Substitutions in a nanobody against adenylosuccinate synthetase

The starting design is a nanobody that sits against adenylosuccinate synthetase from Limosilactobacillus, using all three CDR loops and part of its framework.

Target: GHEYCTFTGRPRRVGWFDTVAMRHARRVSGLSVLSLNLLDVLTGLKTVKLCKAYKLDGKVIDYYPASLKELDRCEPVYEEMPGWDEDITGVKKFEDLPVNAQNYLKRVSELSETPLATVSVGADRIQTIIVKDPWEL

Starting nanobody: EVQLVESGGGLVQPGGSLRLSCAASGYTISDSVLGWYRQAPGKGREFVAAINRTGNTYYADSVKGRFTISRDNSKNTVYLQMNSLRAEDTAVYYCAALTDSDDGGDYWGQGTQVTVSS

In silico complex, binder last:
């Protein structure tokens, strides 16, 4: 599990990171930085995904729908990126992550329009990378 | 055709135990991240537990020490052992899979009801 599951509403899918929901949350709540949890859940997958847009009634949209009924009908539009097999649970610095993990995190931050401040890489609270300069990723 | 089918839900007294099962067909669970989510009436979906491809397990703070996720690849089944159940654990529990296959790479079961009530 990780914090980038679908935001609210009815269960419809497993939680790939949803940048549409995150852009919306940034606008309505003033979110200034991201904390991404449990990145190591994804270790071993050939590809990793993020939701970059929704498809609503056949149309691709990049905004969060105003109503729960519309949101319930949305299908995610995923962007796929290569995964990593390396054990990351001991990594302490962003630069020491596998390149594919670094690229995934940069893309998550870019599409969320929000700097990434921390990344959890294990189940223990101390298994957290603090990004030195979130605005410079 | 991929299907996830949950079973093992039911009515149980506080302090009791249940084991949920999720049998997969149409794909092999060893290639997936597997998880359990739950939804109580009027609330959003909540993460419960996950097990990744390398066997590492993850739990929501609210269930740590009480719930255990496991899988049996030979039976293509994932389990959630729920001990010391409380009223706040009452929810529909959903099995879910993240796979690296094609654009549809997540799958959900239809859910199984767990009710904790005296």
């Amino acid at each position: 599990g990780h914090e980038y599951c679908t935001f609210t509403g009815r269960p419809r899918r497993v939680g790939w990171f949803d940048t549409v929901a995150m852009r919306h949350a940034r606008r309505v709540s003033g979110l200034s930085v991201l904390s991404l949890n449990l990145l190591d859940v994804l270790t071993g997958l050939k590809t990793v995904k993020l939701c970059k847009a929704y498809k609503l009634d056949g149309k691709v949209i990049d905004y969060y729908p105003a109503s729960l009924k519309e949101l319930d009908r949305c299908e995610p539009v995923y962007e796929e990126m290569p995964g990593w097999d390396e054990d990351i649970t001991g990594v302490k610095k962003f630069e020491d992550l596998p390149v594919n993990a670094q690229n995934y995190l940069k893309r998550v931050s870019e599409l969320s329009e929000t700097p990434l401040a921390t990344v959890s890489v294990g189940a223990d609270r101390i298994q957290t990378i603090i990004v030195k300069d979130p605005w410079e990723l | 055709e991929v299907q996830l089918v949950e079973s093992g839900g039911g009515l149980v007294q506080p302090g009791g135990s249940l084991r949920l099962s999720c049998a997969a067909s149409g794909y092999t669970i060893s290639d997936s991240v597997l998880g359990w989510y739950r939804q109580a009436p009027g609330k959003g979906r909540e993460f419960v537990a996950a097990i990744n491809r390398t066997g590492n397990t993850y739990y929501a703070d609210s269930v740590k020490g009480r719930f255990t996720i496991s899988r049996d690849n030979s039976k293509n089944t994932v389990y959630l052992q729920m001990n010391s159940l409380r009223a706040e654990d009452t929810a529909v529990y959903y099995c879910a899979a993240l796979t690296d296959s094609d654009d549809g790479g997540d799958y959900w079961g239809q859910g199984t009801q767990v009710t904790v009530s005296s």

Residues are numbered sequentially along each chain, without an antibody numbering scheme. All structures and outcomes here are computed predictions and may not reflect real binding.

The nanobody's CDR1 and CDR2 cover the target from Leu38 to Leu45, including a short helix, while CDR3 reaches target Val14, Trp16, Lys46, Thr47, Lys49 and Tyr78. Each design changes one nanobody residue in the template, meaning the best design so far, and is compared with it.

The first substitution is D102E, in CDR3, where Asp102 grazes target Lys49 and Glu80. The variant is predicted to bind about as well as the template, which stays. Glu102 brushes only Glu80, and nanobody Asp106 loses contact with target Val14. Keeping the charge at a peripheral position seems to matter little.

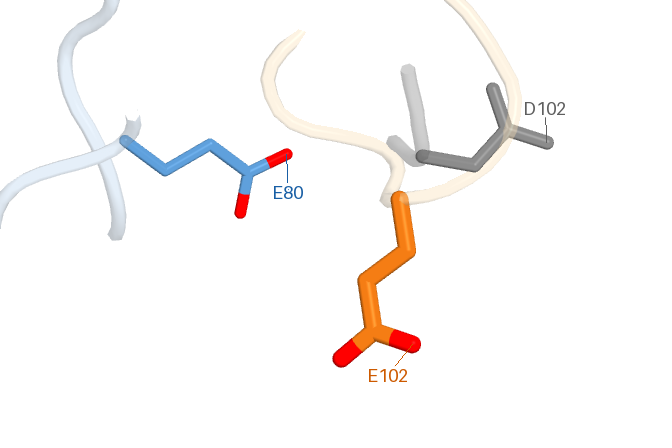
D102E beside target Glu80, with the old side chain gray, the new one orange and the target blue. In every panel, a dashed line is a polar contact in that particular model; the description keeps to bonds found in a majority of the models.

R53F replaces a CDR2 arginine that lies against target Gly44 and Leu45 and hydrogen-bonds to the Gly44 backbone. This sequence is expected to bind more loosely, and it has no reliable pose. A rigid ring may fit poorly so close to the target's backbone.

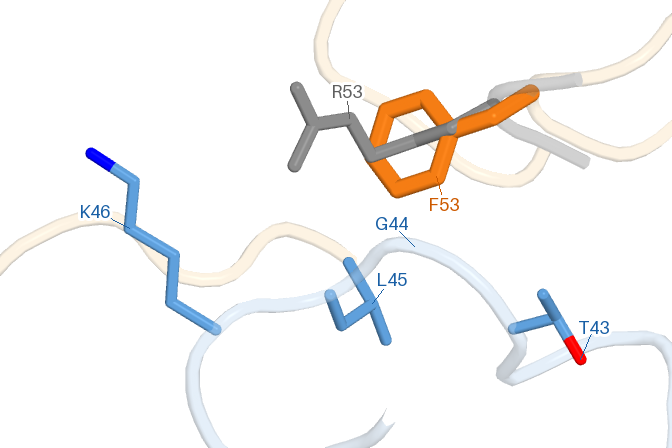
R53F with target Thr43, Gly44, Leu45 and Lys46.

Consider Y58P, also in CDR2. Tyr58 rests on target Leu38, Asp40 and Val41 and hydrogen-bonds to Asp40. The change greatly hurts predicted binding, leaving the complex uncertain. Proline lacks both the aromatic ring and the hydroxyl, and may also distort the nanobody's backbone.

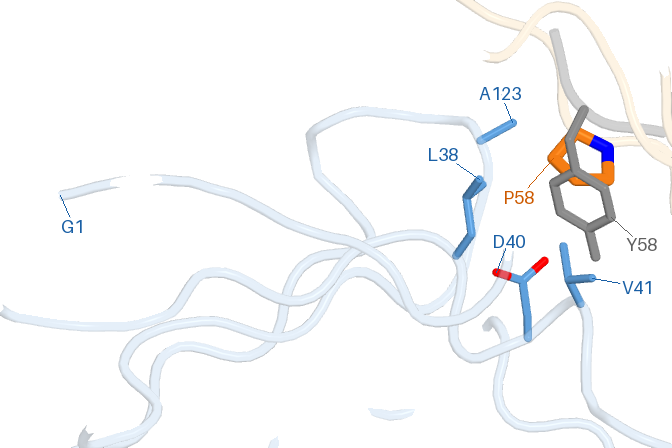
Y58P with target Leu38, Asp40 and Val41.

L98Y alters the CDR3 leucine that leans on target Trp16. The computed consequence is a large loss, with no dependable placement of the nanobody. The space beside the tryptophan probably suits a compact hydrophobic group better than a long, polar-tipped ring.

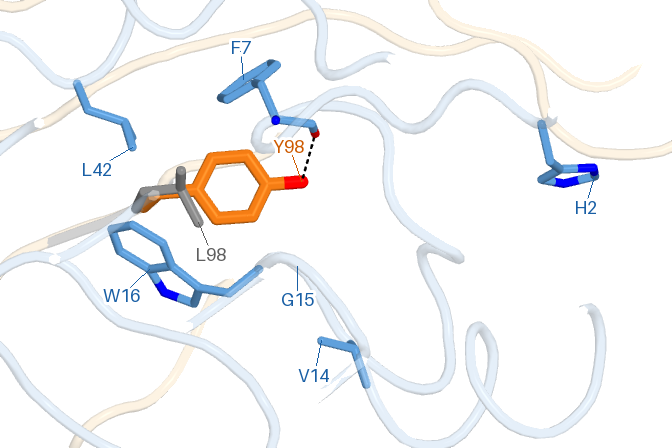
L98Y near target Val14, Gly15 and Trp16.

N52T changes a CDR2 asparagine that hydrogen-bonds to the backbone of target Asp40 and touches Val41. The variant is predicted to be a far worse binder than the template, and its pose is unresolved. Threonine is polar too, but its shorter, branched side chain may not reach that backbone.

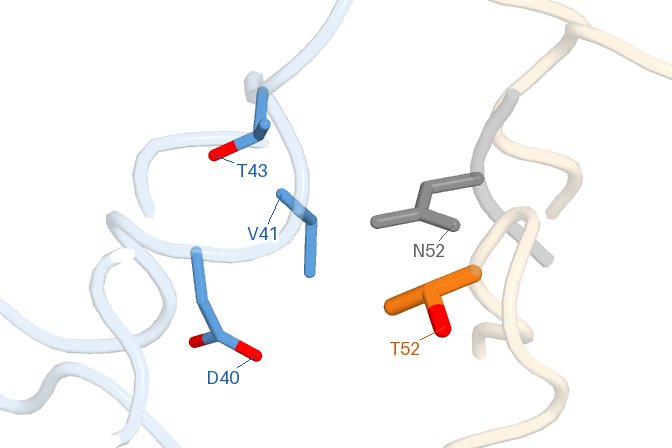
N52T with target Asp40, Val41 and Thr43.

R53A trims the arginine that meets target Gly44 and Leu45. The sequence is modelled as binding more tightly and becomes the template. Ala53 touches only Gly44, giving up the hydrogen bond, but nanobody Thr54 now meets target Thr43, and framework Phe47 meets target Phe7. A small side chain plausibly lets the surfaces settle closer.

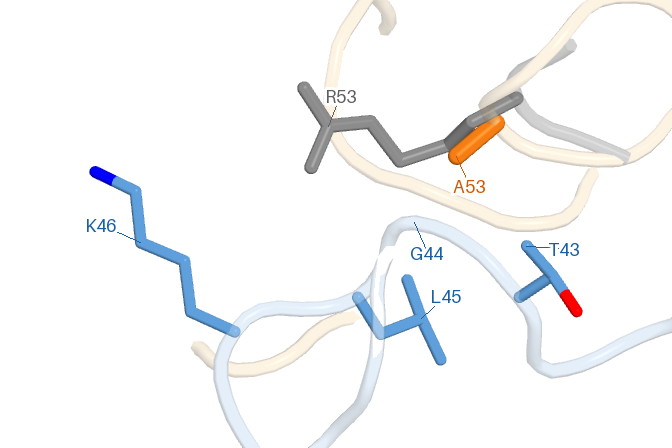
R53A with target Thr43, Gly44, Leu45 and Lys46.

Take Y58A, which removes the ring and hydroxyl serving target Leu38, Asp40 and Val41. It sharply weakens predicted binding, and no trustworthy pose emerges. Alanine is easy on a backbone, so this result and the proline one together point to the loss of tyrosine's own contacts.

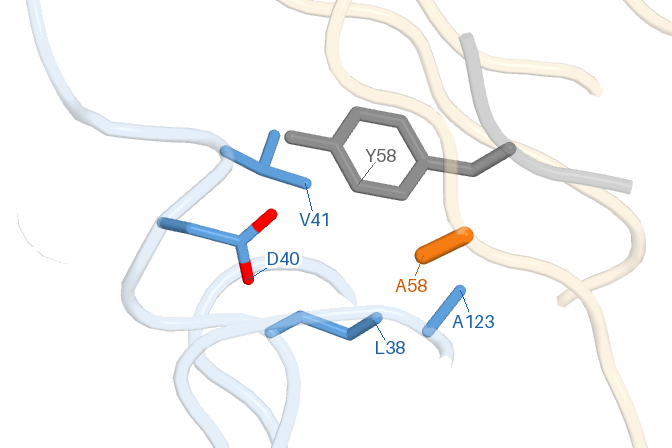
Y58A with target Leu38, Asp40, Val41 and Ala123.

V33I enlarges a CDR1 valine that, in the current template, touches target Phe7, Val41 and Leu45. The computed result is a gain, and the substitution joins R53A in the template. Ile33 has the same partners, so its extra carbon likely fills this hydrophobic patch more completely.

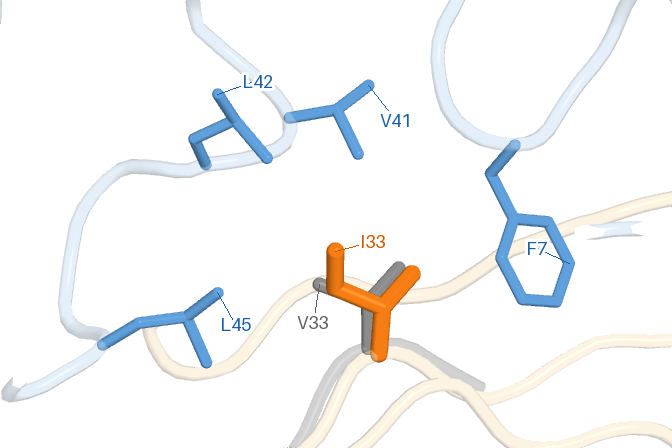
V33I among target Phe7, Val41, Leu42 and Leu45.

G105H adds a side chain to a CDR3 glycine that only skims target Tyr78. The variant is expected to be a worse binder than the template. His105 makes the same faint contact, so the contacts offer no explanation, though the loop may need glycine's flexibility.

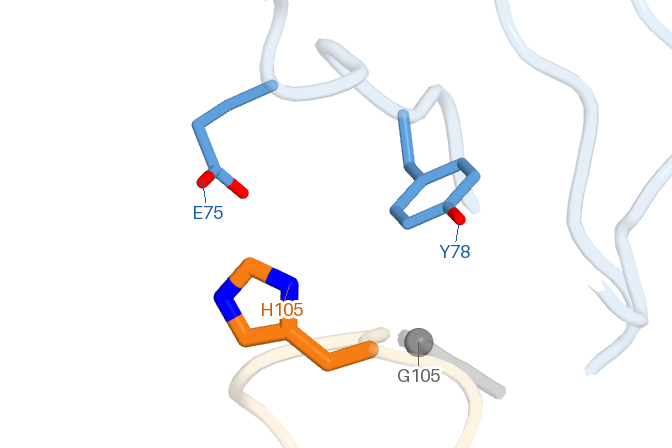
G105H near target Glu75 and Tyr78.

S101M changes a CDR3 serine whose backbone hydrogen-bonds to target Lys49. This sequence is predicted to bind with about the same tightness, so the template stands. Met101 keeps the bond, as one might expect of an interaction that does not use the side chain.

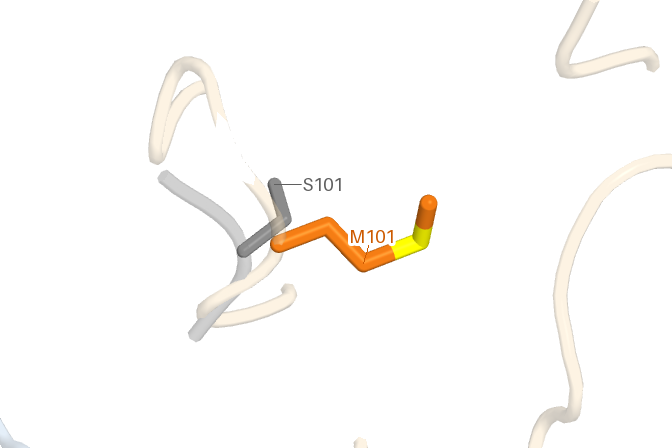
S101M, with no target residue close enough to be drawn.

Now for A97Y, at the base of CDR3, where alanine lightly touches target Phe7. It hurts modelled binding. Tyr97 finds no stable partner on the target, nanobody Gly104 loses its backbone hydrogen bond to target Tyr78, and nanobody Asp106 leaves target Val14. The added bulk may displace the loop.

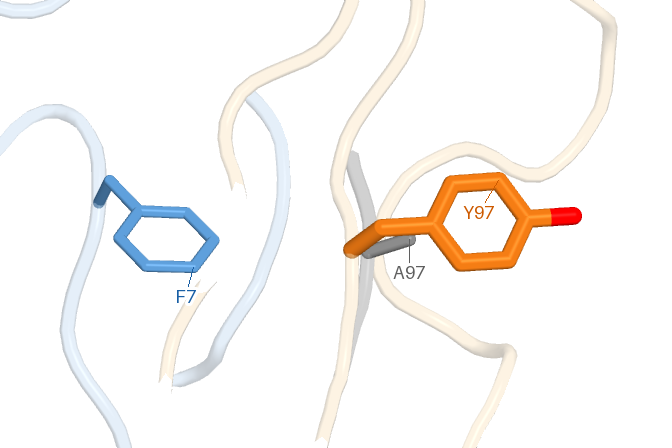
A97Y near target Phe7.

D31W replaces a CDR1 aspartate in slight contact with target Leu45 and Lys46. The predicted effect on complex formation is a loss. Trp31 does lie against Lys46, but nanobody Tyr37 loses target Val14, and the bond from nanobody Gly104 to target Tyr78 disappears. One new contact apparently fails to repay these changes and the loss of a negative charge near lysine.

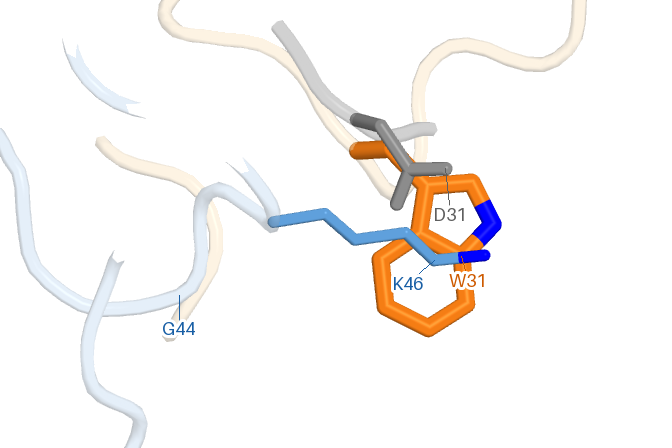
D31W with target Gly44 and Lys46.

A53F puts a ring where the template's alanine meets target Gly44. The variant is predicted to be a far worse binder, with no convincing pose. Phenylalanine has now fared poorly against both arginine and alanine, which suggests that room here is limited.

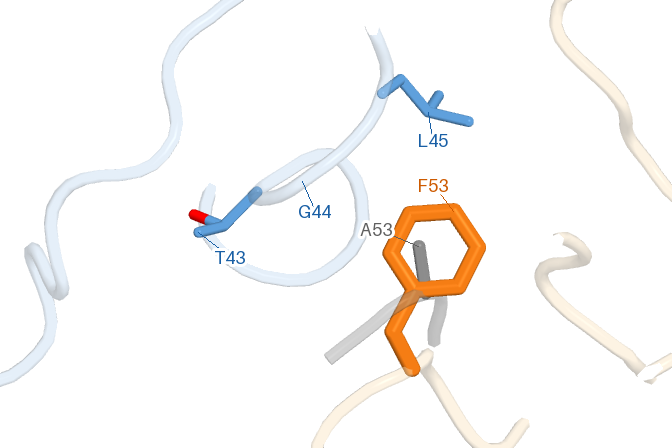
A53F with target Thr43, Gly44 and Leu45.

D100S shortens a CDR3 aspartate that hydrogen-bonds to the backbone of target Lys46 and, through its own backbone, to Lys49. The sequence is expected to bind more tightly and is carried forward with R53A/V33I. Ser100 rests against target Thr47 and makes a backbone hydrogen bond to it. Nanobody Asp31 now lies against target Lys46 and bonds to its backbone, although the Gly104 bond to target Tyr78 is lost. The smaller, neutral residue may let Asp31 take over at Lys46.

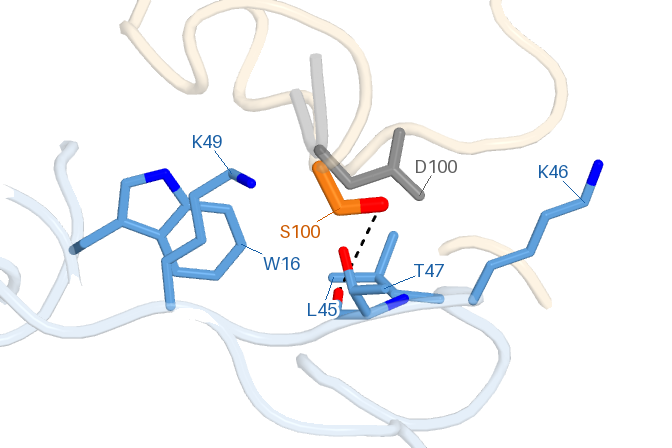
D100S with target Leu45, Lys46, Thr47 and Lys49.

Turn to S100H, which replaces that serine beside target Thr47. It weakens predicted binding. Yet His100 touches and hydrogen-bonds to Thr47 and adds a backbone bond to target Lys49, so the contacts alone do not account for the result. With serine ahead of both aspartate and histidine, small size may be what counts.

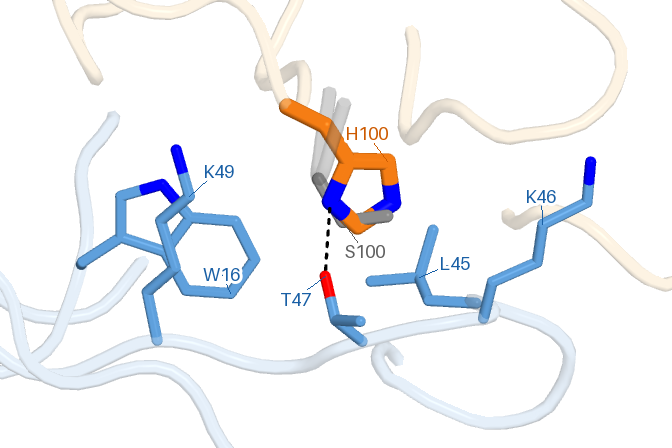
S100H with target Leu45, Lys46, Thr47 and Lys49.

N52F swaps the asparagine at target Asp40 and Val41 for an aromatic residue. The computed outcome is a large loss, and the nanobody cannot be placed with confidence. Phenylalanine's side chain cannot make the hydrogen bond and may crowd the helix.

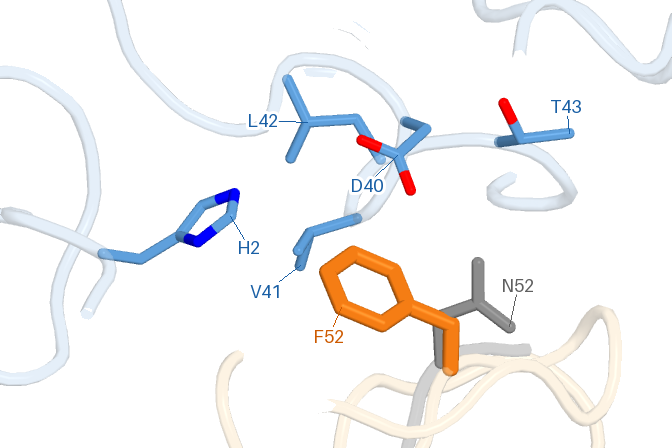
N52F laid onto the earlier design's pose, with target Asp40, Val41 and Thr43.

N52T returns, this time in the R53A/V33I/D100S template, where Asn52 still bonds to the target's Asp40 backbone and touches Val41. The variant is again predicted to be a far worse binder. Thr52 keeps the Val41 contact but lacks the hydrogen bond, supporting the inference that this bond is what both replacements miss.

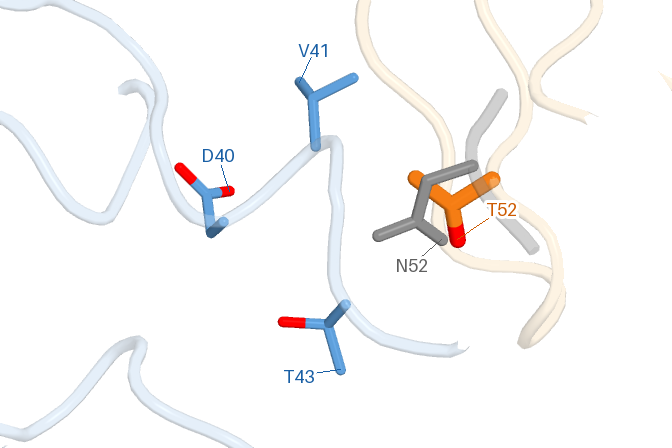
N52T in the later template, with target Asp40, Val41 and Thr43.

The best design overall is V33I/R53A/D100S. It is predicted to bind far better than the start, and its interface is modelled with confidence.

Final nanobody: EVQLVESGGGLVQPGGSLRLSCAASGYTISDSILGWYRQAPGKGREFVAAINATGNTYYADSVKGRFTISRDNSKNTVYLQMNSLRAEDTAVYYCAALTSSDDGGDYWGQGTQVTVSS

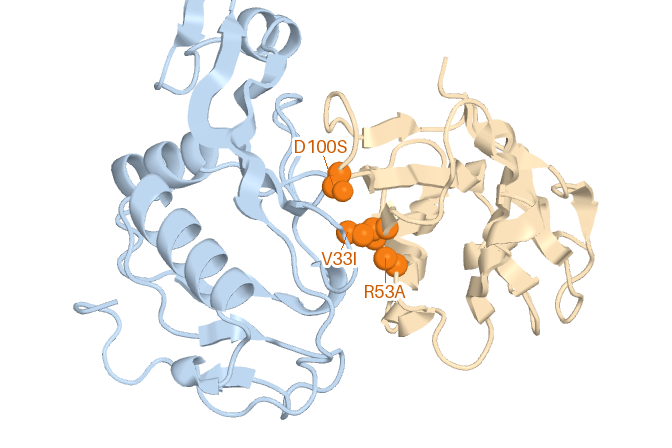
The final complex, with the target pale blue, the nanobody pale orange and the side chains that differ from the start as orange spheres.

For this target, the predictions favor an interface anchored by nanobody Asn52 and Tyr58, which hydrogen-bond to target Asp40 and cover Val41, and by Leu98 against target Gly15 and Trp16. Every replacement tried at these positions brings a large predicted loss. Around them, the models prefer isoleucine at 33 against target Val41 and Leu45, alanine at 53 against target Gly44, and serine at 100 against target Thr47, with nanobody Asp31 kept for target Lys46. Nanobody Thr54 adds contact with target Thr43, and framework Tyr37 and Trp108 with target Val14, though these three are untested.

Nanobody positions 101 and 102 tolerate the changes tried, without benefit. The predictions argue against bulky rings at 31, 52, 53, 97, 98, 100 and 105, and against judging a side chain only by how many contacts it makes.